The target is the MD-2-related lipid-recognition domain-containing protein of Popillia japonica, possibly a single domain of it.

Target sequence: MHLLLYVFVLAFIPGRTPLKYTLVLNKFIGRCSGTNPKSSFDNIKISYMPSGDLSLDFDIVIHRPVRDSLKSTWIVERCASREALDTCSHFAEFNTTKFCNIISKAGSAWSSFMSCIQPKYSCPLKKITYFGRNCTVDPNRFFFPITGSYWKIKSEIVDGRDNALFMCLFFEGGVSVQH

Starting minibinder sequence: MKKIKQLIMMNIFGVIDDDELVEALKDDEIRDAFLEFSKEEGQDVGPDSDLRKEILKAIKEGDKDEVMKLLDERKKQ

The predicted pose of the binder on its target:
């Protein structure tokens, strides 16, 4: 009797559960300051479930339909910590035309987030509002989770047909290890 | 080091998949930069830490098939 209780208690002692990566998001700006993009993330709510997992609510308002012409630029800064913003420096910058492939990709860290959006968030994007409610990202599917840093990320997306600003996002946060 | 930081972030945001990243690691300069970067990030404690060490060892040895096998095993967790 008490041996089974002893084993059960040991299974629930902190530090005996598997390590878990969680995404921490401190800031999510769905429209960069001073811009008038053709789409935006509006009504963003950031919360955390009892499990510690990130939960996002948002509206994606699309004012221009697009098929496959989107070009994005990502600018990534790394800071030593949330409290050491004077340490922030450029980490990486890249461009891609794969936006439509990224949002449709199955089995990625982002696929549960994308599949959470209604109606189906895929190209061609319609001139409607898409809704995300209680949406999550799975950082445990990353190839190489990076912890211990604070990240600032800007993503600018243009319509390659006329270089109109389609979307401009800014977010801050990182990946944490939960015990 | 510039190139590996770019590839890592492209992988995180889904621009390149794990297979594409592993293919890029065939280049000796890129692989050495990745291994250097991984040392700077340290190693986590827990179930994932042993698998992460095995993945890094397989990358160091240039064993692409083993890297992809280990990544598939991690995805099943």
């Amino acid at each position: 009797m008490h041996l089974l209780l002893y084993v059960f208690v040991l299974a629930f002692i902190p530090g005996r559960t598997p390590l878990k990566y969680t995404l921490v998001l401190n800031k999510f700006i769905g429209r960069c300051s001073g811009t008038n993009p053709k789409s935006s993330f509006d009504n963003i709510k950031i919360s955390y479930m009892p499990s510690g997992d990130l939960s996002l609510d948002f509206d994606i308002v699309i004012h221009r339909p697009v098929r496959d012409s989107l070009k994005s630029t990502w600018i990534v800064e790394r800071c030593a910590s949330r409290e050491a913003l004077d340490t922030c420096s450029h980490f990486a910058e890249f461009n891609t035309t794969k936006f439509c492939n990224i949002i449709s990709k199955a089995g990625s860290a982002w696929s549960s987030f994308m599949s959470c959006i209604q109606p189906k968030y895929s190209c061609p994007l319609k001139k409607i509002t898409y809704f995300g409610r209680n949406c999550t990202v799975d950082p445990n599917r990353f190839f190489f989770p990076i912890t211990g840093s604070y990240w600032k990320i800007k993503s600018e997306i243009v319509d390659g047909r006329d270089n109109a600003l389609f979307m401009c996002l800014f977010f801050e946060g990182g990946v944490s290890v939960q015990h | 080091m510039k190139k590996i930081k770019q590839l890592i972030m492209m992988n995180i945001f889904g621009v390149i998949d794990d297979d594409e990243l592993v293919e890029a690691l065939k280049d000796d300069e890129i692989r050495d930069a990745f291994l250097e970067f991984s040392k700077e990030e340290g190693q986590d404690v827990g179930p994932d830490s042993d698998l992460r060490k095995e993945i890094l060892k397989a990358i160091k040895e240039g064993d692409k098939d083993e890297v992809m096998k280990l990544l598939d095993e991690r995805k099943k967790q």

All structures here are predicted, and every binding outcome is computed from them rather than measured.

Trial 1 makes M68K in the binder's helix 5. The predicted interaction with the target is essentially unaffected. Met68 has no steady partner, whereas the lysine hydrogen-bonds to the backbone of target Phe142 and lies against target Phe143. The pose shifts and other contacts drop away, including a hydrogen bond from binder Asp48 to target Tyr21, so gains and losses may cancel. The starting sequence remains the working design.

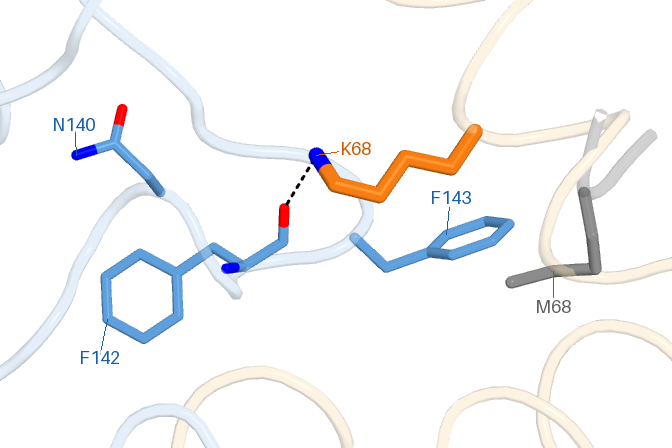
M68K with the old binder laid onto the new pose, showing the old side chain in gray, the new in orange and target Asn140, Phe142 and Phe143 in blue. These views use one predicted model apiece and draw its polar contacts as dashes; a bond that most other predictions lack is treated as absent in the text.

Trial 2 makes V67L, also in helix 5. Its predicted binding outlook is neutral. Valine only grazes target Phe143, and the longer leucine settles against the ring. Binder Phe37 meanwhile loses target Phe144, which may offset the closer fit. Val67 stays.

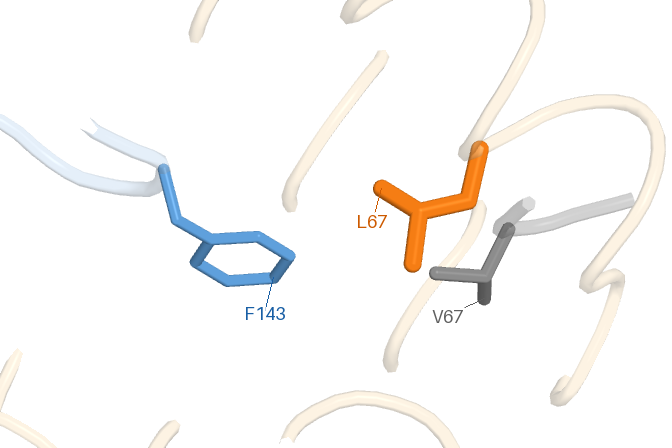
V67L beside target Phe143.

Trial 3 pairs E20Y in helix 2 with Q43Y in the loop after helix 3. Binding is expected to increase relative to the working design. Tyr20 gives up the glutamate's salt bridge to target Lys98 and finds no steady replacement. Tyr43, unlike the glutamine, reaches target Phe144, and in the shifted pose binder Met68 and Leu71 meet target Phe143 and Phe144, respectively. Better burial of these loop aromatics is a plausible cause, though neither mutation is tested alone. Both enter the working design.

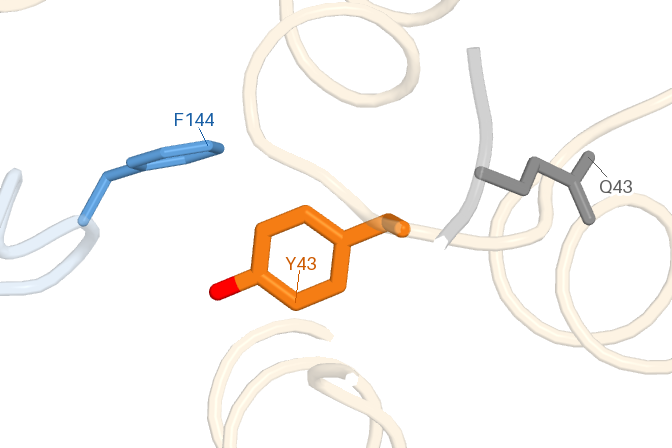
Q43Y beside target Phe144, with the old binder laid onto the new pose.

Trial 4 introduces F37R in helix 3 and V67A in helix 5. Together they greatly impair predicted binding. Binder Phe37 spans target Phe91, Phe144 and Ile146, while Val67 now rests on target Phe143. Neither replacement holds a steady contact, and the pose moves. A charged group probably suits this hydrophobic patch poorly, and alanine seems too short to reach it. Both are discarded.

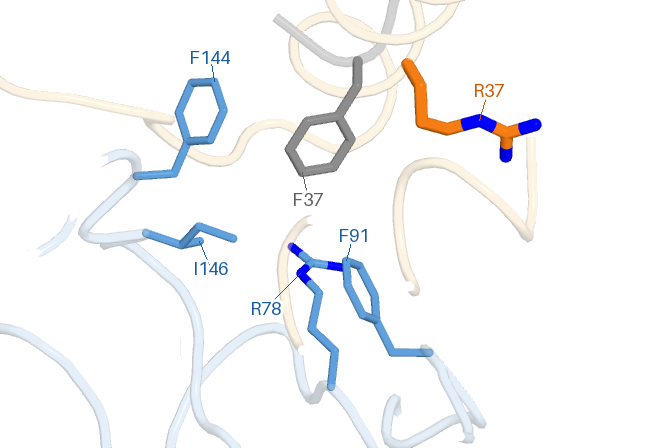
F37R with target Arg78, Phe91, Phe144 and Ile146.

Trial 5 makes I8V in helix 1. The modelled interaction suffers. Both side chains only brush target Phe144 and Ile146, so the contacts do not explain the loss. The working design keeps Ile8.

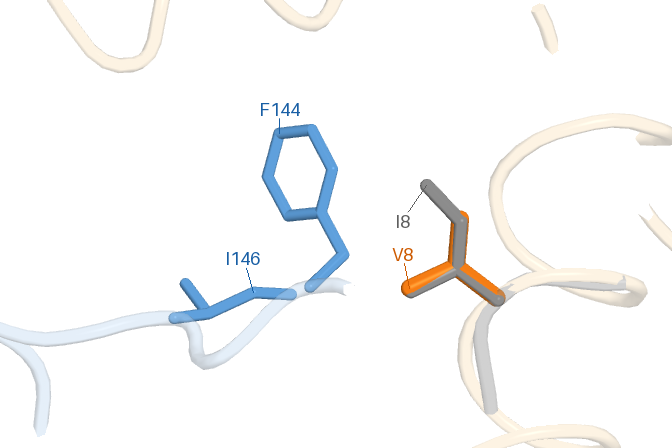
I8V near target Phe144 and Ile146.

Trial 6 combines F13H in helix 1 with K64R in helix 5. The predicted binding outlook is strongly negative. Binder Phe13 sits among target Trp74, Phe94, Trp110 and Ile153, and histidine keeps only Trp74 and Phe94. Position 64 stays at the fringe of target Phe143 with either residue. This suggests that a smaller, more polar ring fills the hydrophobic pocket poorly. Neither mutation is kept.

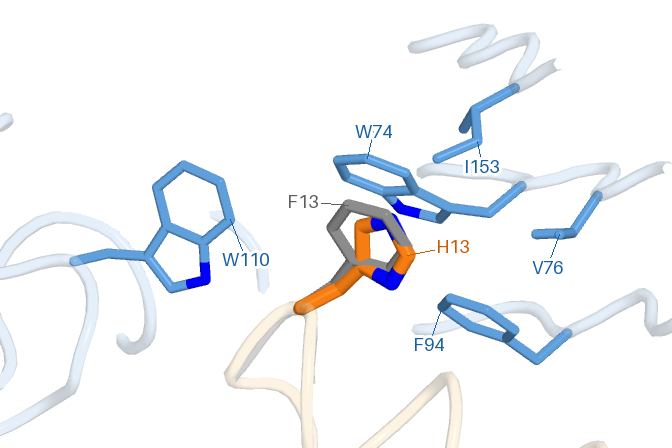
F13H among target Trp74, Val76, Phe94, Trp110 and Ile153.

Trial 7 makes D72W in helix 5. Binding is expected to rise above that of the working design. Aspartate scarcely reaches target Tyr21. Tryptophan lies against target Tyr21, Pro139, Asn140, Phe142 and Pro145, and hydrogen-bonds to the target backbone at Phe142 and Phe143. Its broad indole appears well matched to a surface of prolines and aromatic rings, where a short carboxylate has little to offer. D72W is carried forward.

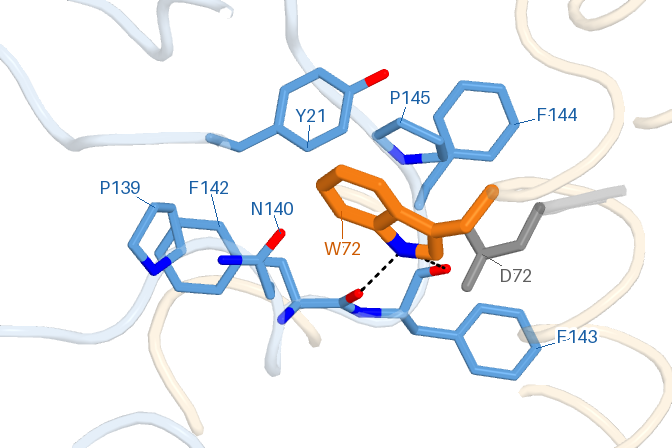
D72W with target Tyr21, Pro139, Asn140 and the stretch from Phe142 to Pro145.

Trial 8 introduces F34D in helix 3 and Y43H in the following loop. In this binder, the pair severely impairs predicted binding. Both original rings touch target Phe144, and neither replacement has a steady partner. As the pose shifts, binder Phe37 leaves target Phe91 and Phe144, and binder Glu41 loses its salt bridge to target Arg78. The aromatic cluster may be what seats helix 3. The pair is dropped.

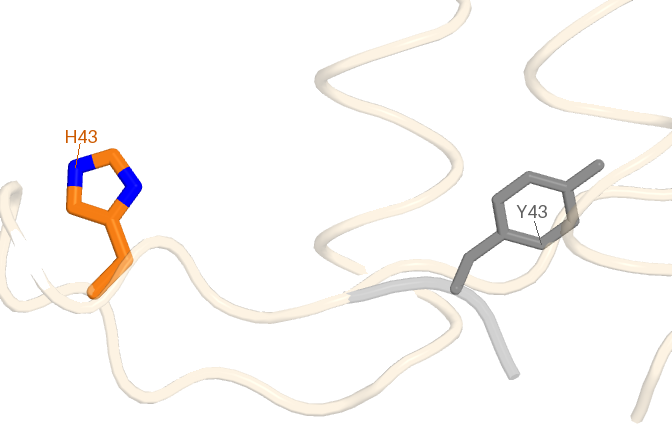
Y43H with the old binder laid onto the new pose and no target residue near enough to draw.

Trial 9 makes K5W and M9W in helix 1. The computed interaction suffers badly. Position 5 touches target Phe91 either way. Binder Met9 nestles among target Val76, Phe91, Ala92, Phe94 and Trp151, and tryptophan trades Ala92 and Phe94 for Ile146 and Ile153. A flexible methionine may fit these strands better than a rigid indole, but contacts remain plentiful and the damage cannot be assigned to one mutation. Neither is adopted.

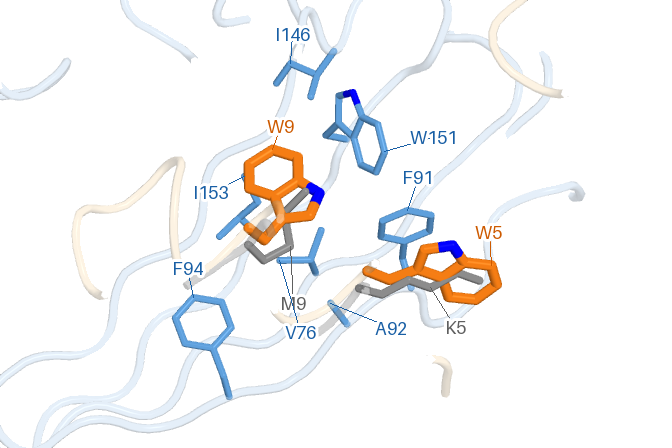
M9W and K5W with target Val76, Phe91, Ala92, Phe94, Ile146, Trp151 and Ile153.

Trial 10 makes F37W in helix 3. The predicted outlook for binding is negative. Phenylalanine links target Phe91 on a strand to target Phe144 on the loop, while tryptophan holds only Phe144. Aromatic character alone seems insufficient, and the shape of the phenyl ring may be what lets it reach both. Phe37 stays.

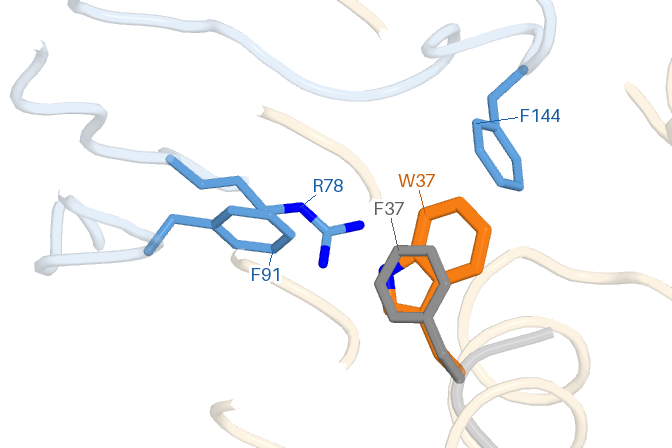
F37W with target Arg78, Phe91 and Phe144.

Trial 11 pairs Q6K in helix 1 with V67L in helix 5. Binding is expected to stay level with the working design. Lysine keeps the glutamine's contact with target Phe94 but loses its hydrogen bond to the backbone of target Glu93. Leucine covers target Phe143, as valine already does, so its extra carbon apparently adds little. The working design is unchanged.

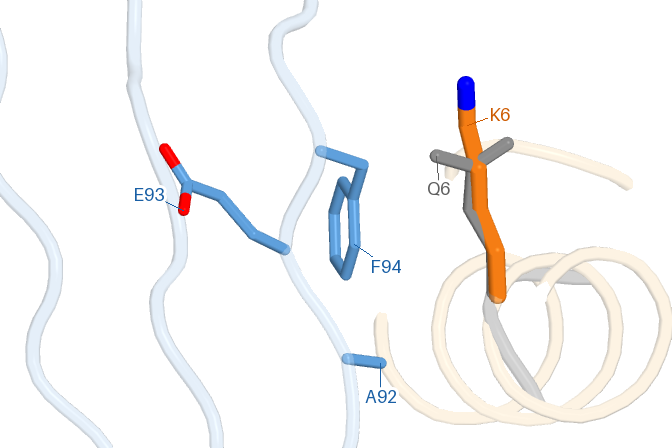
Q6K beside target Ala92, Glu93 and Phe94.

Trial 12 introduces D18E in helix 2 and K64R in helix 5. They have no appreciable effect on predicted binding. Both preserve charge, with position 18 still against target Phe143 and position 64 still hardly reaching it. The tolerance of K64R here supports the inference that F13H drives the loss in trial 6. Neither mutation is carried forward.

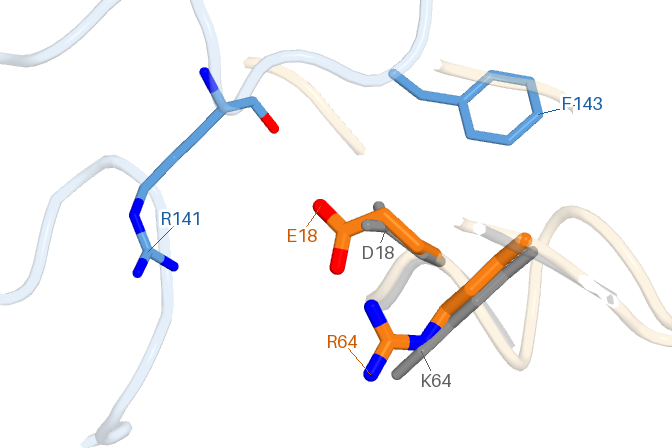
D18E and K64R near target Arg141 and Phe143.

Trial 13 combines F13E in helix 1 with E41K in helix 3. The predicted interaction suffers severely. The variant cannot be placed reliably on the target, so its contacts are unknown. In the working design, Phe13 fills its pocket, which now includes target Phe171, and Glu41 pairs with target Arg78 and touches target Phe144. Keeping that pose would presumably bury a carboxylate and bring like charges together, either of which could be costly. Both are rejected.

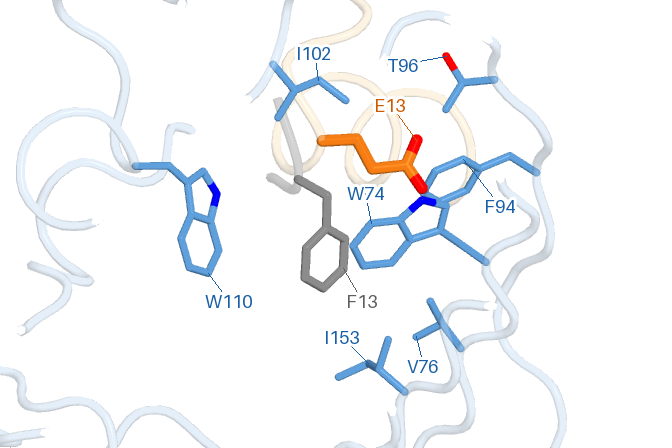
F13E laid onto the earlier design's pose, among target residues including Trp74, Phe94, Trp110 and Ile153.

Trial 14 makes Q6K alone. Its computed binding outlook is neutral. Again the hydrogen bond to the backbone of target Glu93 disappears while contact with target Phe94 persists. That bond seems to contribute little, perhaps because water can satisfy the same groups. Gln6 stays.

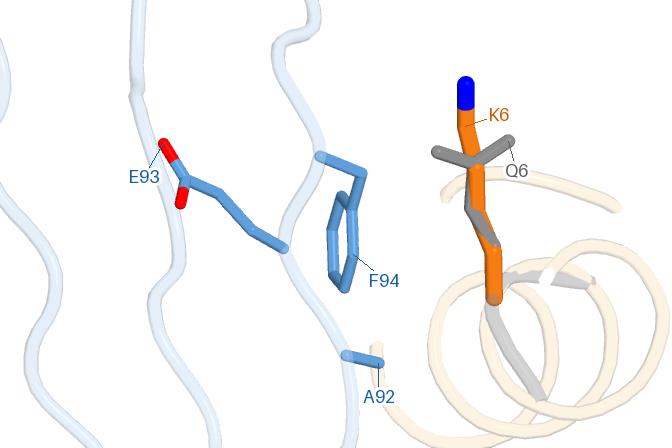
Q6K as a single mutation, with target Ala92, Glu93 and Phe94.

Trial 15 pairs K5Y in helix 1 with K64M in helix 5. Binding is expected to fall far below that of the working design. Tyrosine keeps the contact with target Phe91, and methionine fits closer to target Phe143 than lysine does. Elsewhere, however, binder Ile8 leaves target Phe144, and target Trp110 loses both its hydrogen bond with the backbone of binder Ile12 and its contact with binder Phe13. Disturbed seating of helix 1 may explain the result, though either mutation could be responsible. Both are discarded.

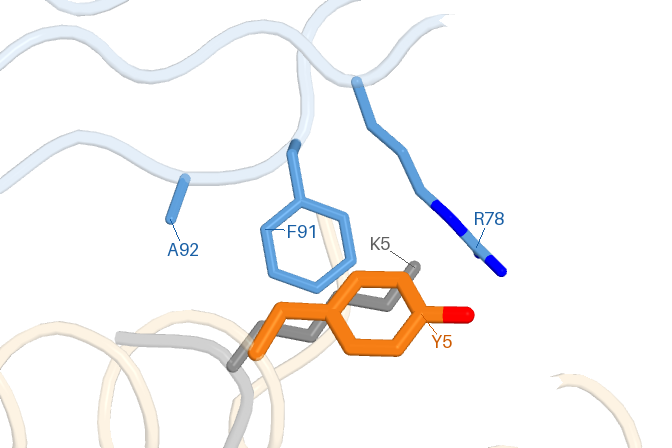
K5Y with target Arg78, Phe91 and Ala92.

Trial 16 introduces F13Y in helix 1 and L71I in helix 5. Together they impair modelled binding. Tyrosine retains most of the pocket but loses target Phe171, while isoleucine keeps target Phe144 and Pro145 but loses Phe143. A hydroxyl in nonpolar surroundings could cost something, as could branching nearer the backbone, and this trial cannot separate them. Phe13 and Leu71 remain.

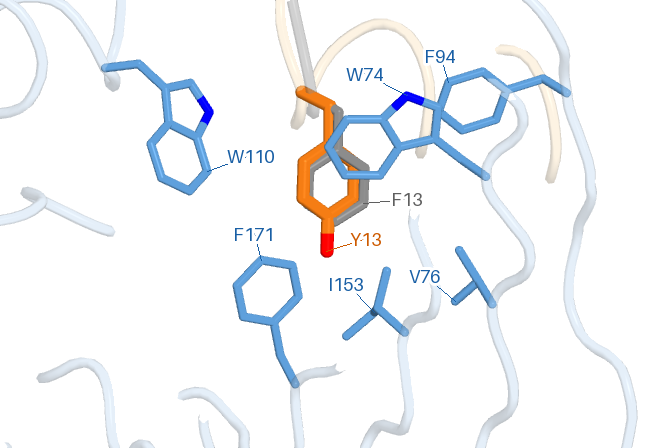
F13Y among target Trp74, Val76, Phe94, Trp110, Ile153 and Phe171.

Trial 17 makes D18E alone. The predicted interaction is about the same. Either acidic side chain lies against target Phe143. Binder Asn11 gains a hydrogen bond to that residue's backbone, and binder Leu25 and Phe34 also close in on it, perhaps adding little because it is already well enclosed. Asp18 stays.

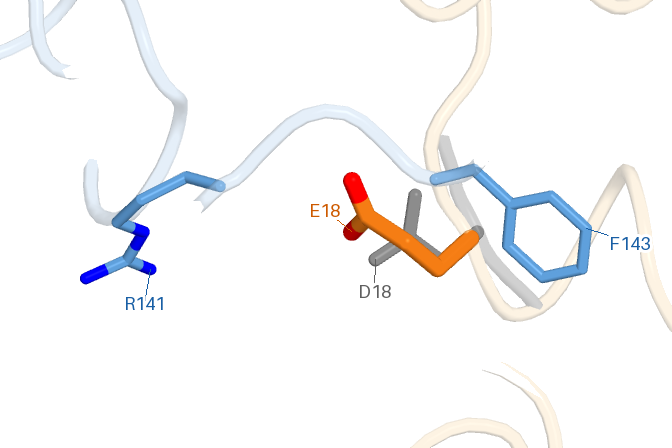
D18E near target Arg141 and Phe143.

Trial 18 makes Q77K at the binder's C-terminus. The predicted binding outlook is neutral. Glutamine rests on target Leu19 and lysine only skims it, which suggests that this peripheral contact carries little weight. The mutation is not kept.

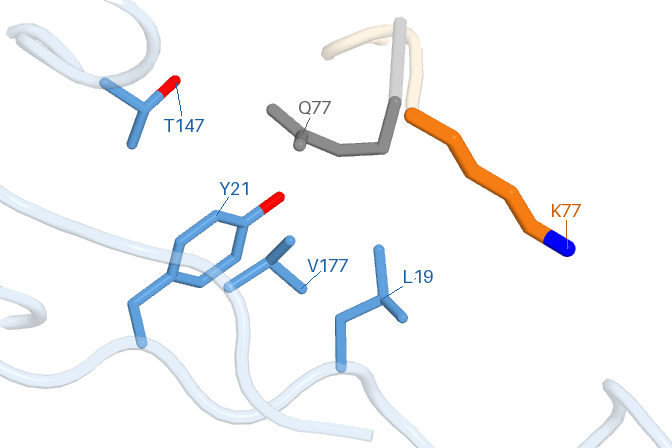
Q77K with target Leu19, Tyr21, Thr147 and Val177.

The best design overall is the working design from trial 7, carrying E20Y, Q43Y and D72W. It is predicted to bind far better than the start, and its interface is modelled with confidence.

Final sequence: MKKIKQLIMMNIFGVIDDDYLVEALKDDEIRDAFLEFSKEEGYDVGPDSDLRKEILKAIKEGDKDEVMKLLWERKKQ

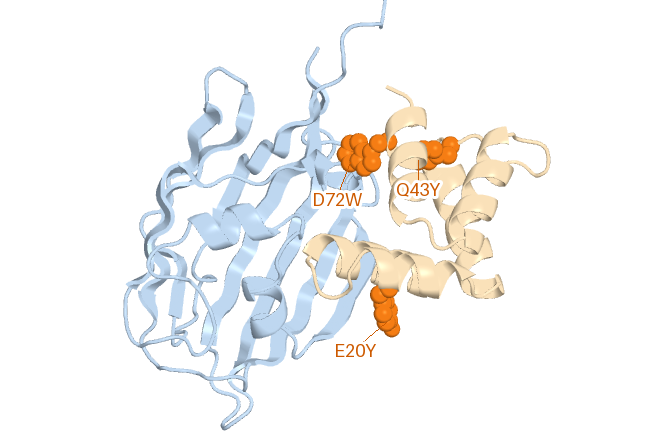
The final complex, with the target in pale blue, the binder in pale orange and the side chains introduced by E20Y, Q43Y and D72W as orange spheres.

The predictions favor a binder that covers two hydrophobic areas of this target. The first is the strand face and pocket around target Trp74, Phe91, Phe94 and Trp110. Here they favor phenylalanine at binder position 13, alongside Met9 and Ile8. Valine at 8 is worse, as is every variant with a more polar residue at 13 or an aromatic at 5 or 9, although those are all double mutants.

The second is the target loop from Phe142 to Ile146. Here the predictions favor tryptophan at binder position 72, the only gain traced to a single mutation, together with aliphatic Val67 and Leu71 and aromatic Phe34 and Tyr43. Binder Phe37 joins the two areas, with the acidic Glu41 facing target Arg78 nearby. Binder positions 6, 18 and 77 tolerate the polar substitutions tried. For predicted binding, the changes to avoid are charged or small polar residues in place of the core aromatics, a bulkier ring at 37, and new peripheral contacts that come at the expense of the Phe13 pocket.